Mutating an antibody Fv against a PqqD family protein

A tyrosine in a loop, flanked by helices rich in glutamate and lysine, marks this site on a bacterial HPr-rel-A system PqqD family protein. Every structure here is a prediction, and every statement about binding is drawn from those predictions without any measurement.

Target sequence: MIQIRKNIAISDTGFLFDPFTGESYSLNSTGLEILLMLKNGYSLEEISQKITEKYDIDSETFERYFQDFISTLRLYHLTENE

Starting antibody: VH: QVQLQQSGAELVKPGASVKLSCKASGYTFTDDYIYWVKQRPGQGLEWIGEIFPATGNTNFNEKFKSKATLTVDKSSSTAYMQLSSLTSEDSAVYYCTRGRYGKYWGQGTLVTVSA VL: DIQMTQSPASLSVSVGETVTITCRASENINNLLAWYQQKQGKSPQLLVYAASKLADGVPSRFSGSGSGTQYSLKINSLQSEDFGSYYCQHYSSAPWTFGGGTKLEIK

Numbering is sequential along each chain. Antibody residues carry HC (heavy chain) or LC (light chain), and all others belong to the target. Each round mutates the best design so far and is compared with it.

1. The first round changes Y to L at HC position 33, E to D at HC position 50 and L to T at LC position 32. The predicted effect is negative. The variant cannot be placed reliably, so only the old contacts offer clues. HC Y33 hydrogen-bonds to target E33 and rests against M37 and K50, HC E50 forms a salt bridge with K50, and LC L32 touches E46. Leucine cannot make that hydrogen bond, and the shorter aspartate may fall short of the lysine.

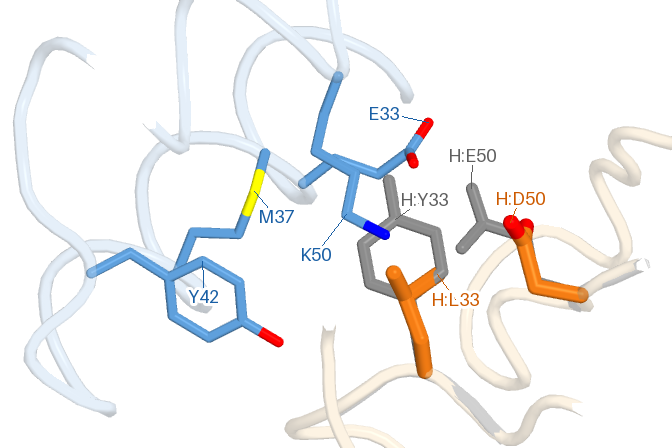
HC Y33L and E50D overlaid on the earlier pose near target E33, M37 and K50, with old side chains gray, new ones orange and target residues blue. The close-ups each come from a single predicted structure, whose polar contacts are dashed; the text counts only contacts that most of the models share.

2. Changing R to L at HC position 100, Y to W at HC position 101 and N to D at LC position 30 makes the modelled interaction much stronger. In CDR-H3, leucine gives up arginine's salt bridge with target E46 but keeps the backbone hydrogen bond to Y42 and settles against M37 and K50. HC W101 reaches Y42 and E46, where tyrosine had no lasting contact. LC D30 loses a hydrogen bond to E45, so the gain probably comes from covering the nonpolar surface around M37 and Y42. All three mutations are carried forward.

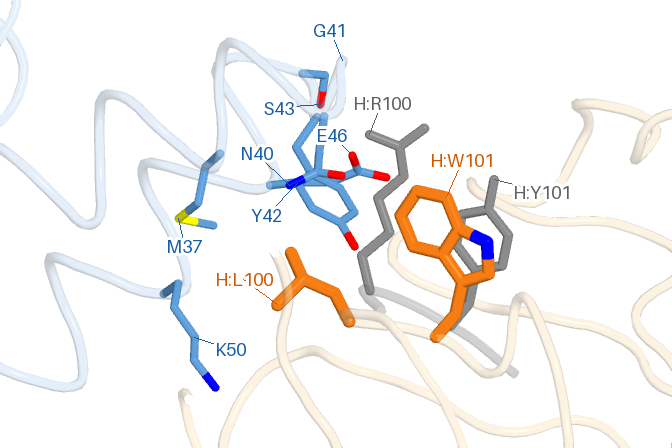
HC R100L and Y101W beside target M37, Y42, E46 and K50.

3. With D to T at HC position 32, G to L at HC position 99 and S to E at LC position 92, the design ranks far worse and has no dependable pose. HC D32 in CDR-H1 lies against target N40 and hydrogen-bonds to Y42, which threonine may not manage. Leucine could crowd Y42, and the new glutamate could repel nearby E53.

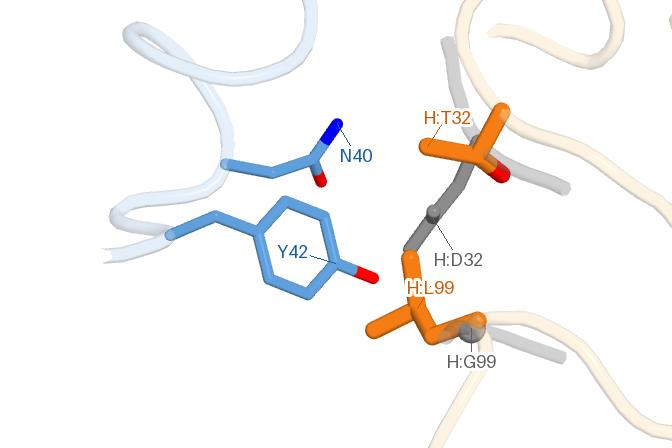
HC D32T and G99L overlaid on the earlier pose near target N40 and Y42.

4. Three HC mutations, A to K at position 54, N to V at position 57 and L to R at position 100, are predicted to be very harmful. The binding geometry becomes uncertain. Restoring arginine removes the leucine that covers target M37, so the result fits round 2, although the long lysine replacing alanine beside D12 could also contribute.

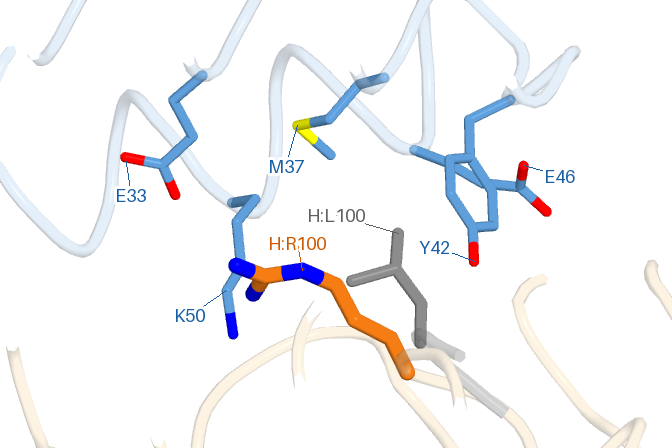
HC L100R overlaid on the earlier pose near target M37, Y42, E46 and K50.

5. This round combines D to L at HC position 32, S to V at LC position 92 and W to Q at LC position 96. It underperforms badly in silico, with no trustworthy placement. Leucine cannot reproduce the hydrogen bond from HC D32 to target Y42, and glutamine removes the aromatic ring that LC W96 lays against K50. Either loss could matter.

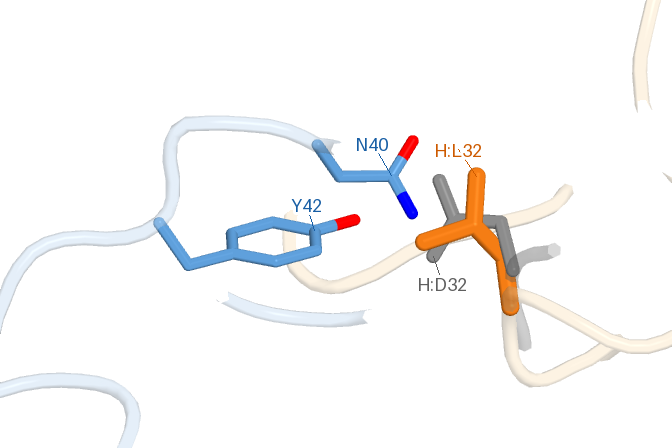
HC D32L overlaid on the earlier pose near target N40 and Y42.

6. For Y to F at HC position 33, F to H at HC position 52 and L to M at LC position 32, the predicted effect is strongly negative. The pose is again unresolved. Phenylalanine lacks the hydroxyl that bonds to target E33, histidine is more polar than the ring it replaces beside L36, and methionine alters the contact with E46 and Q49. Even conservative swaps may disturb a close fit.

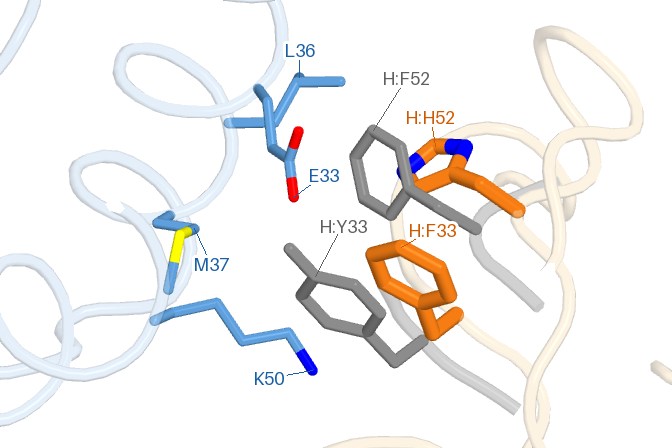
HC Y33F and F52H overlaid on the earlier pose near target E33, L36, M37 and K50.

7. The design with F to L at HC position 52, N to Y at HC position 59 and S to G at LC position 92 ranks better. In CDR-H2, HC Y59 hydrogen-bonds to target E53 and leans on E53 and K54, where asparagine made no stable contact. That reach plausibly outweighs HC L52 losing touch with L36, while LC G92 only grazes Q49. This becomes the best design so far.

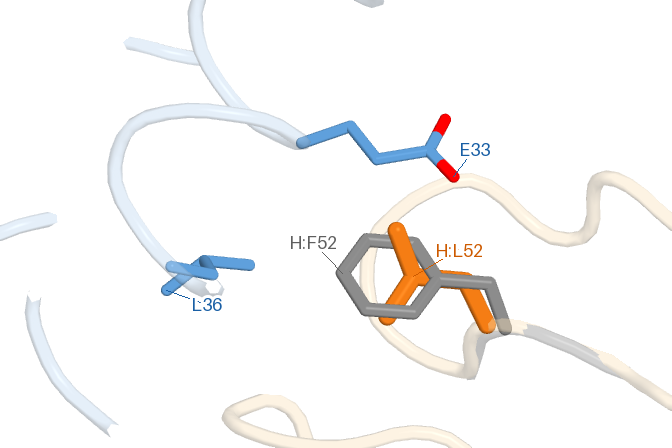
HC F52L beside target E33 and L36.

8. Next come L to F at HC position 52, W to H at HC position 101 and A to Y at LC position 94, and the modelled interaction gets stronger. HC F52 regains target L36, and HC H101 stays against Y42 while hydrogen-bonding to E46. In CDR-L3, LC Y94 hydrogen-bonds to K50 and to E53, the latter through its backbone, and lies along K54. Tyrosine suits lysines because its ring can cover their carbon chains while its hydroxyl meets an amino group. HC Y59 lets go of E53, but any of the three mutations could outweigh that, and all are kept.

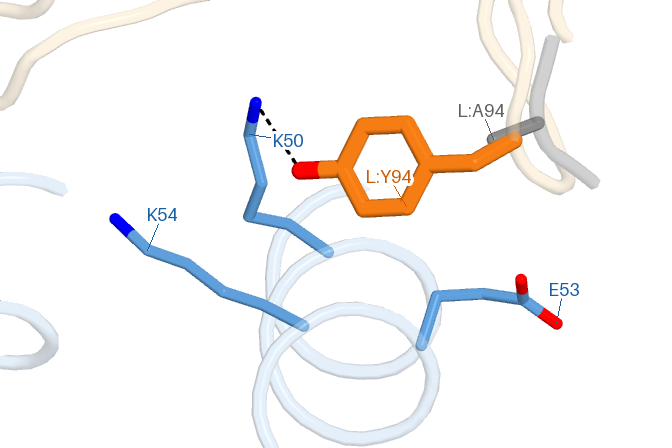
LC A94Y beside target K50, E53 and K54.

9. Mutating the HC from Y to H at position 35, N to R at position 57 and Y to R at position 59 is predicted to be very harmful. HC H35 loses tyrosine's hydrogen bond to target K50. HC R57 gives up a hydrogen bond to Y55 and brings positive charge near K54, which HC R59 only brushes. The salt bridge from HC E50 to K54 also disappears. These lysines seem to be poor neighbours for arginine.

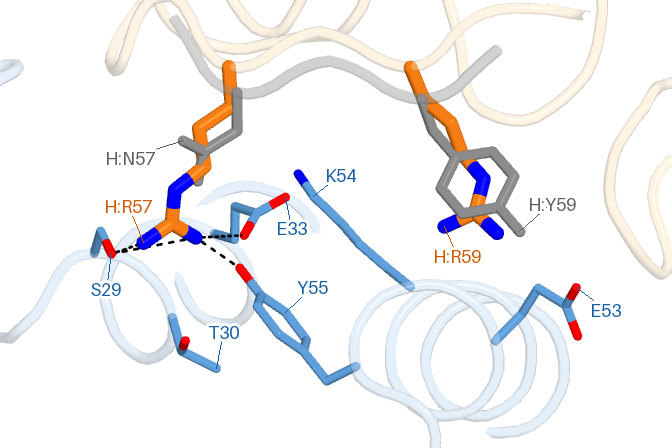
HC N57R and Y59R near target E53, K54 and Y55.

10. A variant with D to E at HC position 32, G to A at HC position 99 and D to L at LC position 30 ranks far worse. The contacts explain little: HC E32 hydrogen-bonds to target N40 and Y42, and LC L30 removes a negative charge near E45. HC R98 does lose its hydrogen bond to N40, perhaps because the longer glutamate or the added methyl at HC position 99 disturbs that corner.

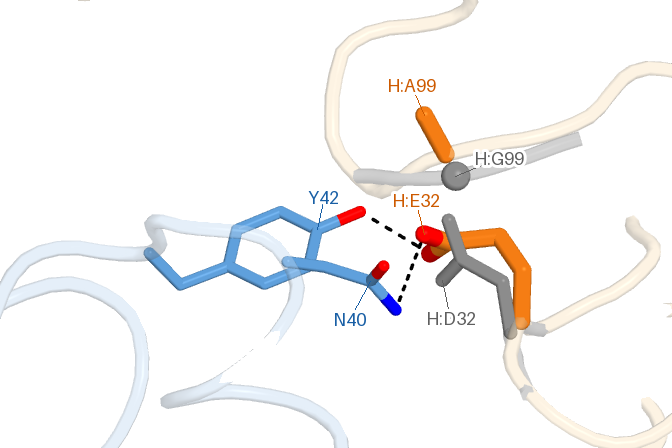
HC D32E and G99A beside target N40 and Y42.

11. After D to G at HC position 32, H to S at HC position 101 and Y to T at LC position 94, the modelled interaction is much weaker. No convincing pose emerges. Each replacement is smaller, probably leaving gaps where the first two side chains meet target Y42 and where the tyrosine spans K50, E53 and K54.

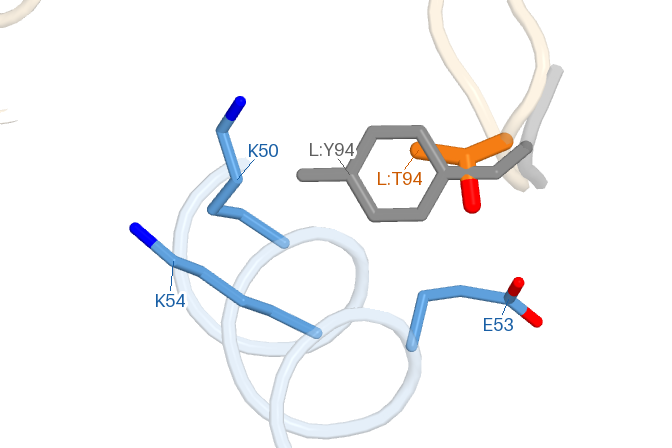
LC Y94T overlaid on the earlier pose near target K50, E53 and K54.

12. Here the mutations are D to L at HC position 31, L to Y at LC position 32 and Y to E at LC position 94. Their predicted effect is strongly negative. LC E94 gains a salt bridge with target K50, but leaves K54 and sits close to the like-charged E53. HC L31 trades polar bonds with K39 and N40 for nonpolar contact, and LC Y32 loses E46. Where opposite charges sit side by side, attracting one can mean repelling the other.

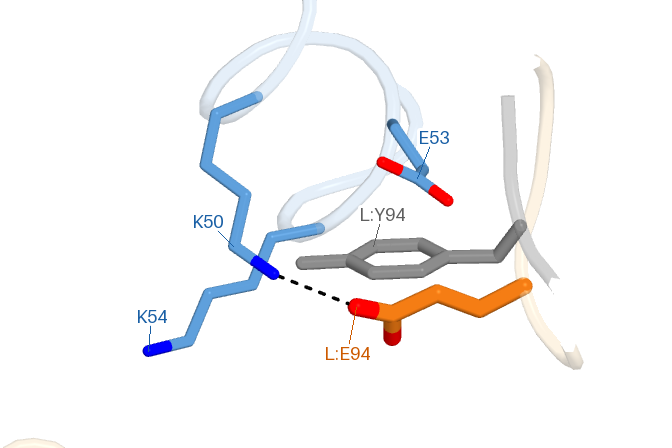
LC Y94E beside target K50, E53 and K54.

13. An LC carrying L to V at position 32, G to S at position 92 and Y to G at position 94 underperforms in silico. LC G94 keeps the backbone hydrogen bond to target E53 but has no side chain for K50 or K54. LC V32 only skims E46 and Q49, and LC S92 adds little. HC Y59 returns to E53, apparently without making up the difference.

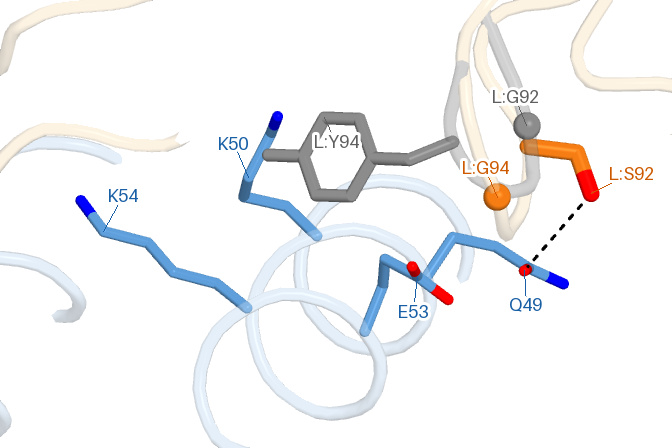
LC Y94G and G92S near target Q49, K50, E53 and K54.

14. Changing D to S at HC position 31, Y to T at HC position 59 and D to E at LC position 30 is predicted to be harmless, with about the same rank. HC S31 loses the salt bridge with target K39 but keeps its backbone hydrogen bond to N40, and HC T59 draws back from K54. Those lost contacts may be dispensable, or offset by LC E30 sitting clear of E45. The best design so far stays in place.

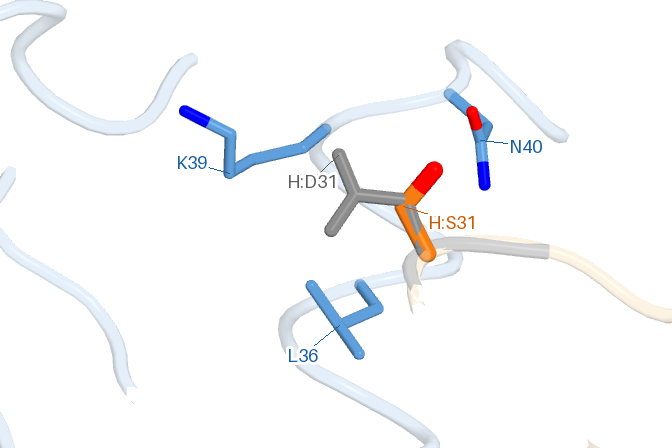
HC D31S near target L36, K39 and N40.

15. The combination of D to V at HC position 32, L to M at HC position 100 and A to Y at LC position 50 ranks far worse. HC V32 loses the hydrogen bond to target Y42, and HC R98 loses its bond to N40. HC M100 meets E46 and K50 but leaves M37, suggesting that shape matters along with hydrophobicity. LC Y50 hardly engages the target.

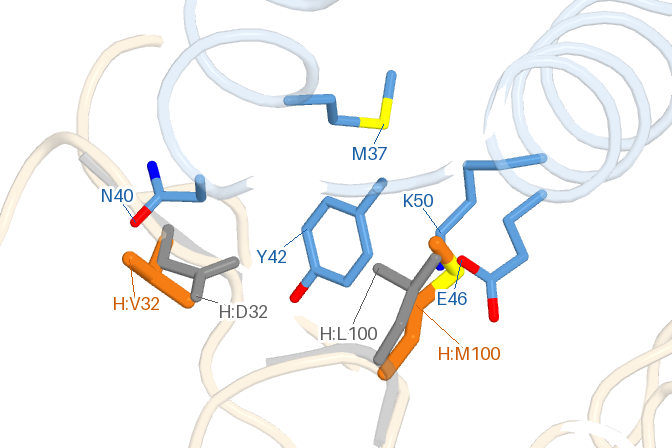
HC L100M and D32V among target M37, N40, Y42, E46 and K50.

16. With Y to N at HC position 59, L to Q at HC position 100 and Y to R at LC position 91, the modelled interaction gets much weaker. Polar HC Q100 bonds to the backbone of target N40 and abandons M37 and Y42, while HC N59 retreats from K54. LC R91 loses tyrosine's hydrogen bond to E46 and forms no salt bridge, a reminder that opposite charges also need suitable geometry.

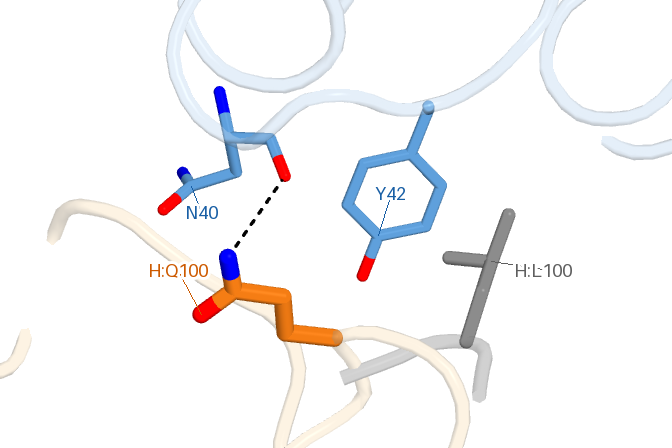
HC L100Q near target N40 and Y42, with the earlier binder overlaid on the new pose.

17. Mutations of Y to L at HC position 33, T to L at HC position 58 and Y to N at LC position 91 are predicted to be very harmful. HC L33 still touches target K50 but loses E33 and M37, and LC N91 loses E46. HC L58 remains peripheral. HC T55 and HC N57 pick up hydrogen bonds to E33, which seem a poor substitute for the missing tyrosines.

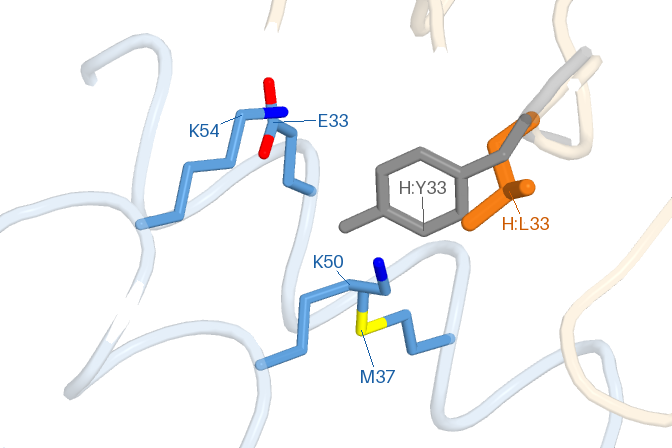
HC Y33L near target E33, M37, K50 and K54.

The best design overall comes from round 8. It ranks far better than the start and has a confidently predicted interface. It differs by HC Y59, L100 and H101, and LC D30, G92 and Y94.

Final sequence: VH: QVQLQQSGAELVKPGASVKLSCKASGYTFTDDYIYWVKQRPGQGLEWIGEIFPATGNTYFNEKFKSKATLTVDKSSSTAYMQLSSLTSEDSAVYYCTRGLHGKYWGQGTLVTVSA VL: DIQMTQSPASLSVSVGETVTITCRASENIDNLLAWYQQKQGKSPQLLVYAASKLADGVPSRFSGSGSGTQYSLKINSLQSEDFGSYYCQHYGSYPWTFGGGTKLEIK

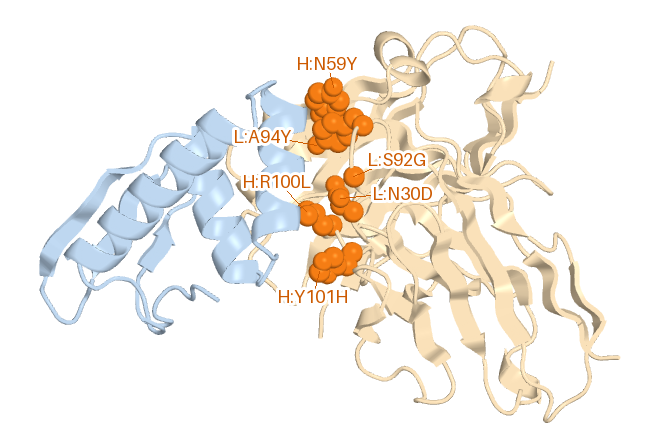
The final complex, with the target pale blue, the binder pale orange and side chains that differ from the start as orange spheres.

What the predictions favor must be read from groups of mutations, since no round changes just one position. Around target M37, N40 and Y42, they favor leucine at HC position 100, aspartate at HC position 32 and a ring at HC position 101, where histidine also bonds to E46. Along the helices, they favor tyrosines that combine surface contact with hydrogen bonding: HC Y33 for E33 and M37, HC Y35 for K50, LC Y91 for E46, and LC Y94 for K50 and K54. HC E50 supplies an acid for those lysines, while HC F52 and LC L32 provide nonpolar contact. HC positions 31 and 59 look more tolerant.

The predictions argue against replacing HC D32, even with glutamate, shrinking the tyrosines at HC position 33 or LC positions 91 and 94, putting a polar side chain at HC position 100, or adding like charges beside target E53 or K54.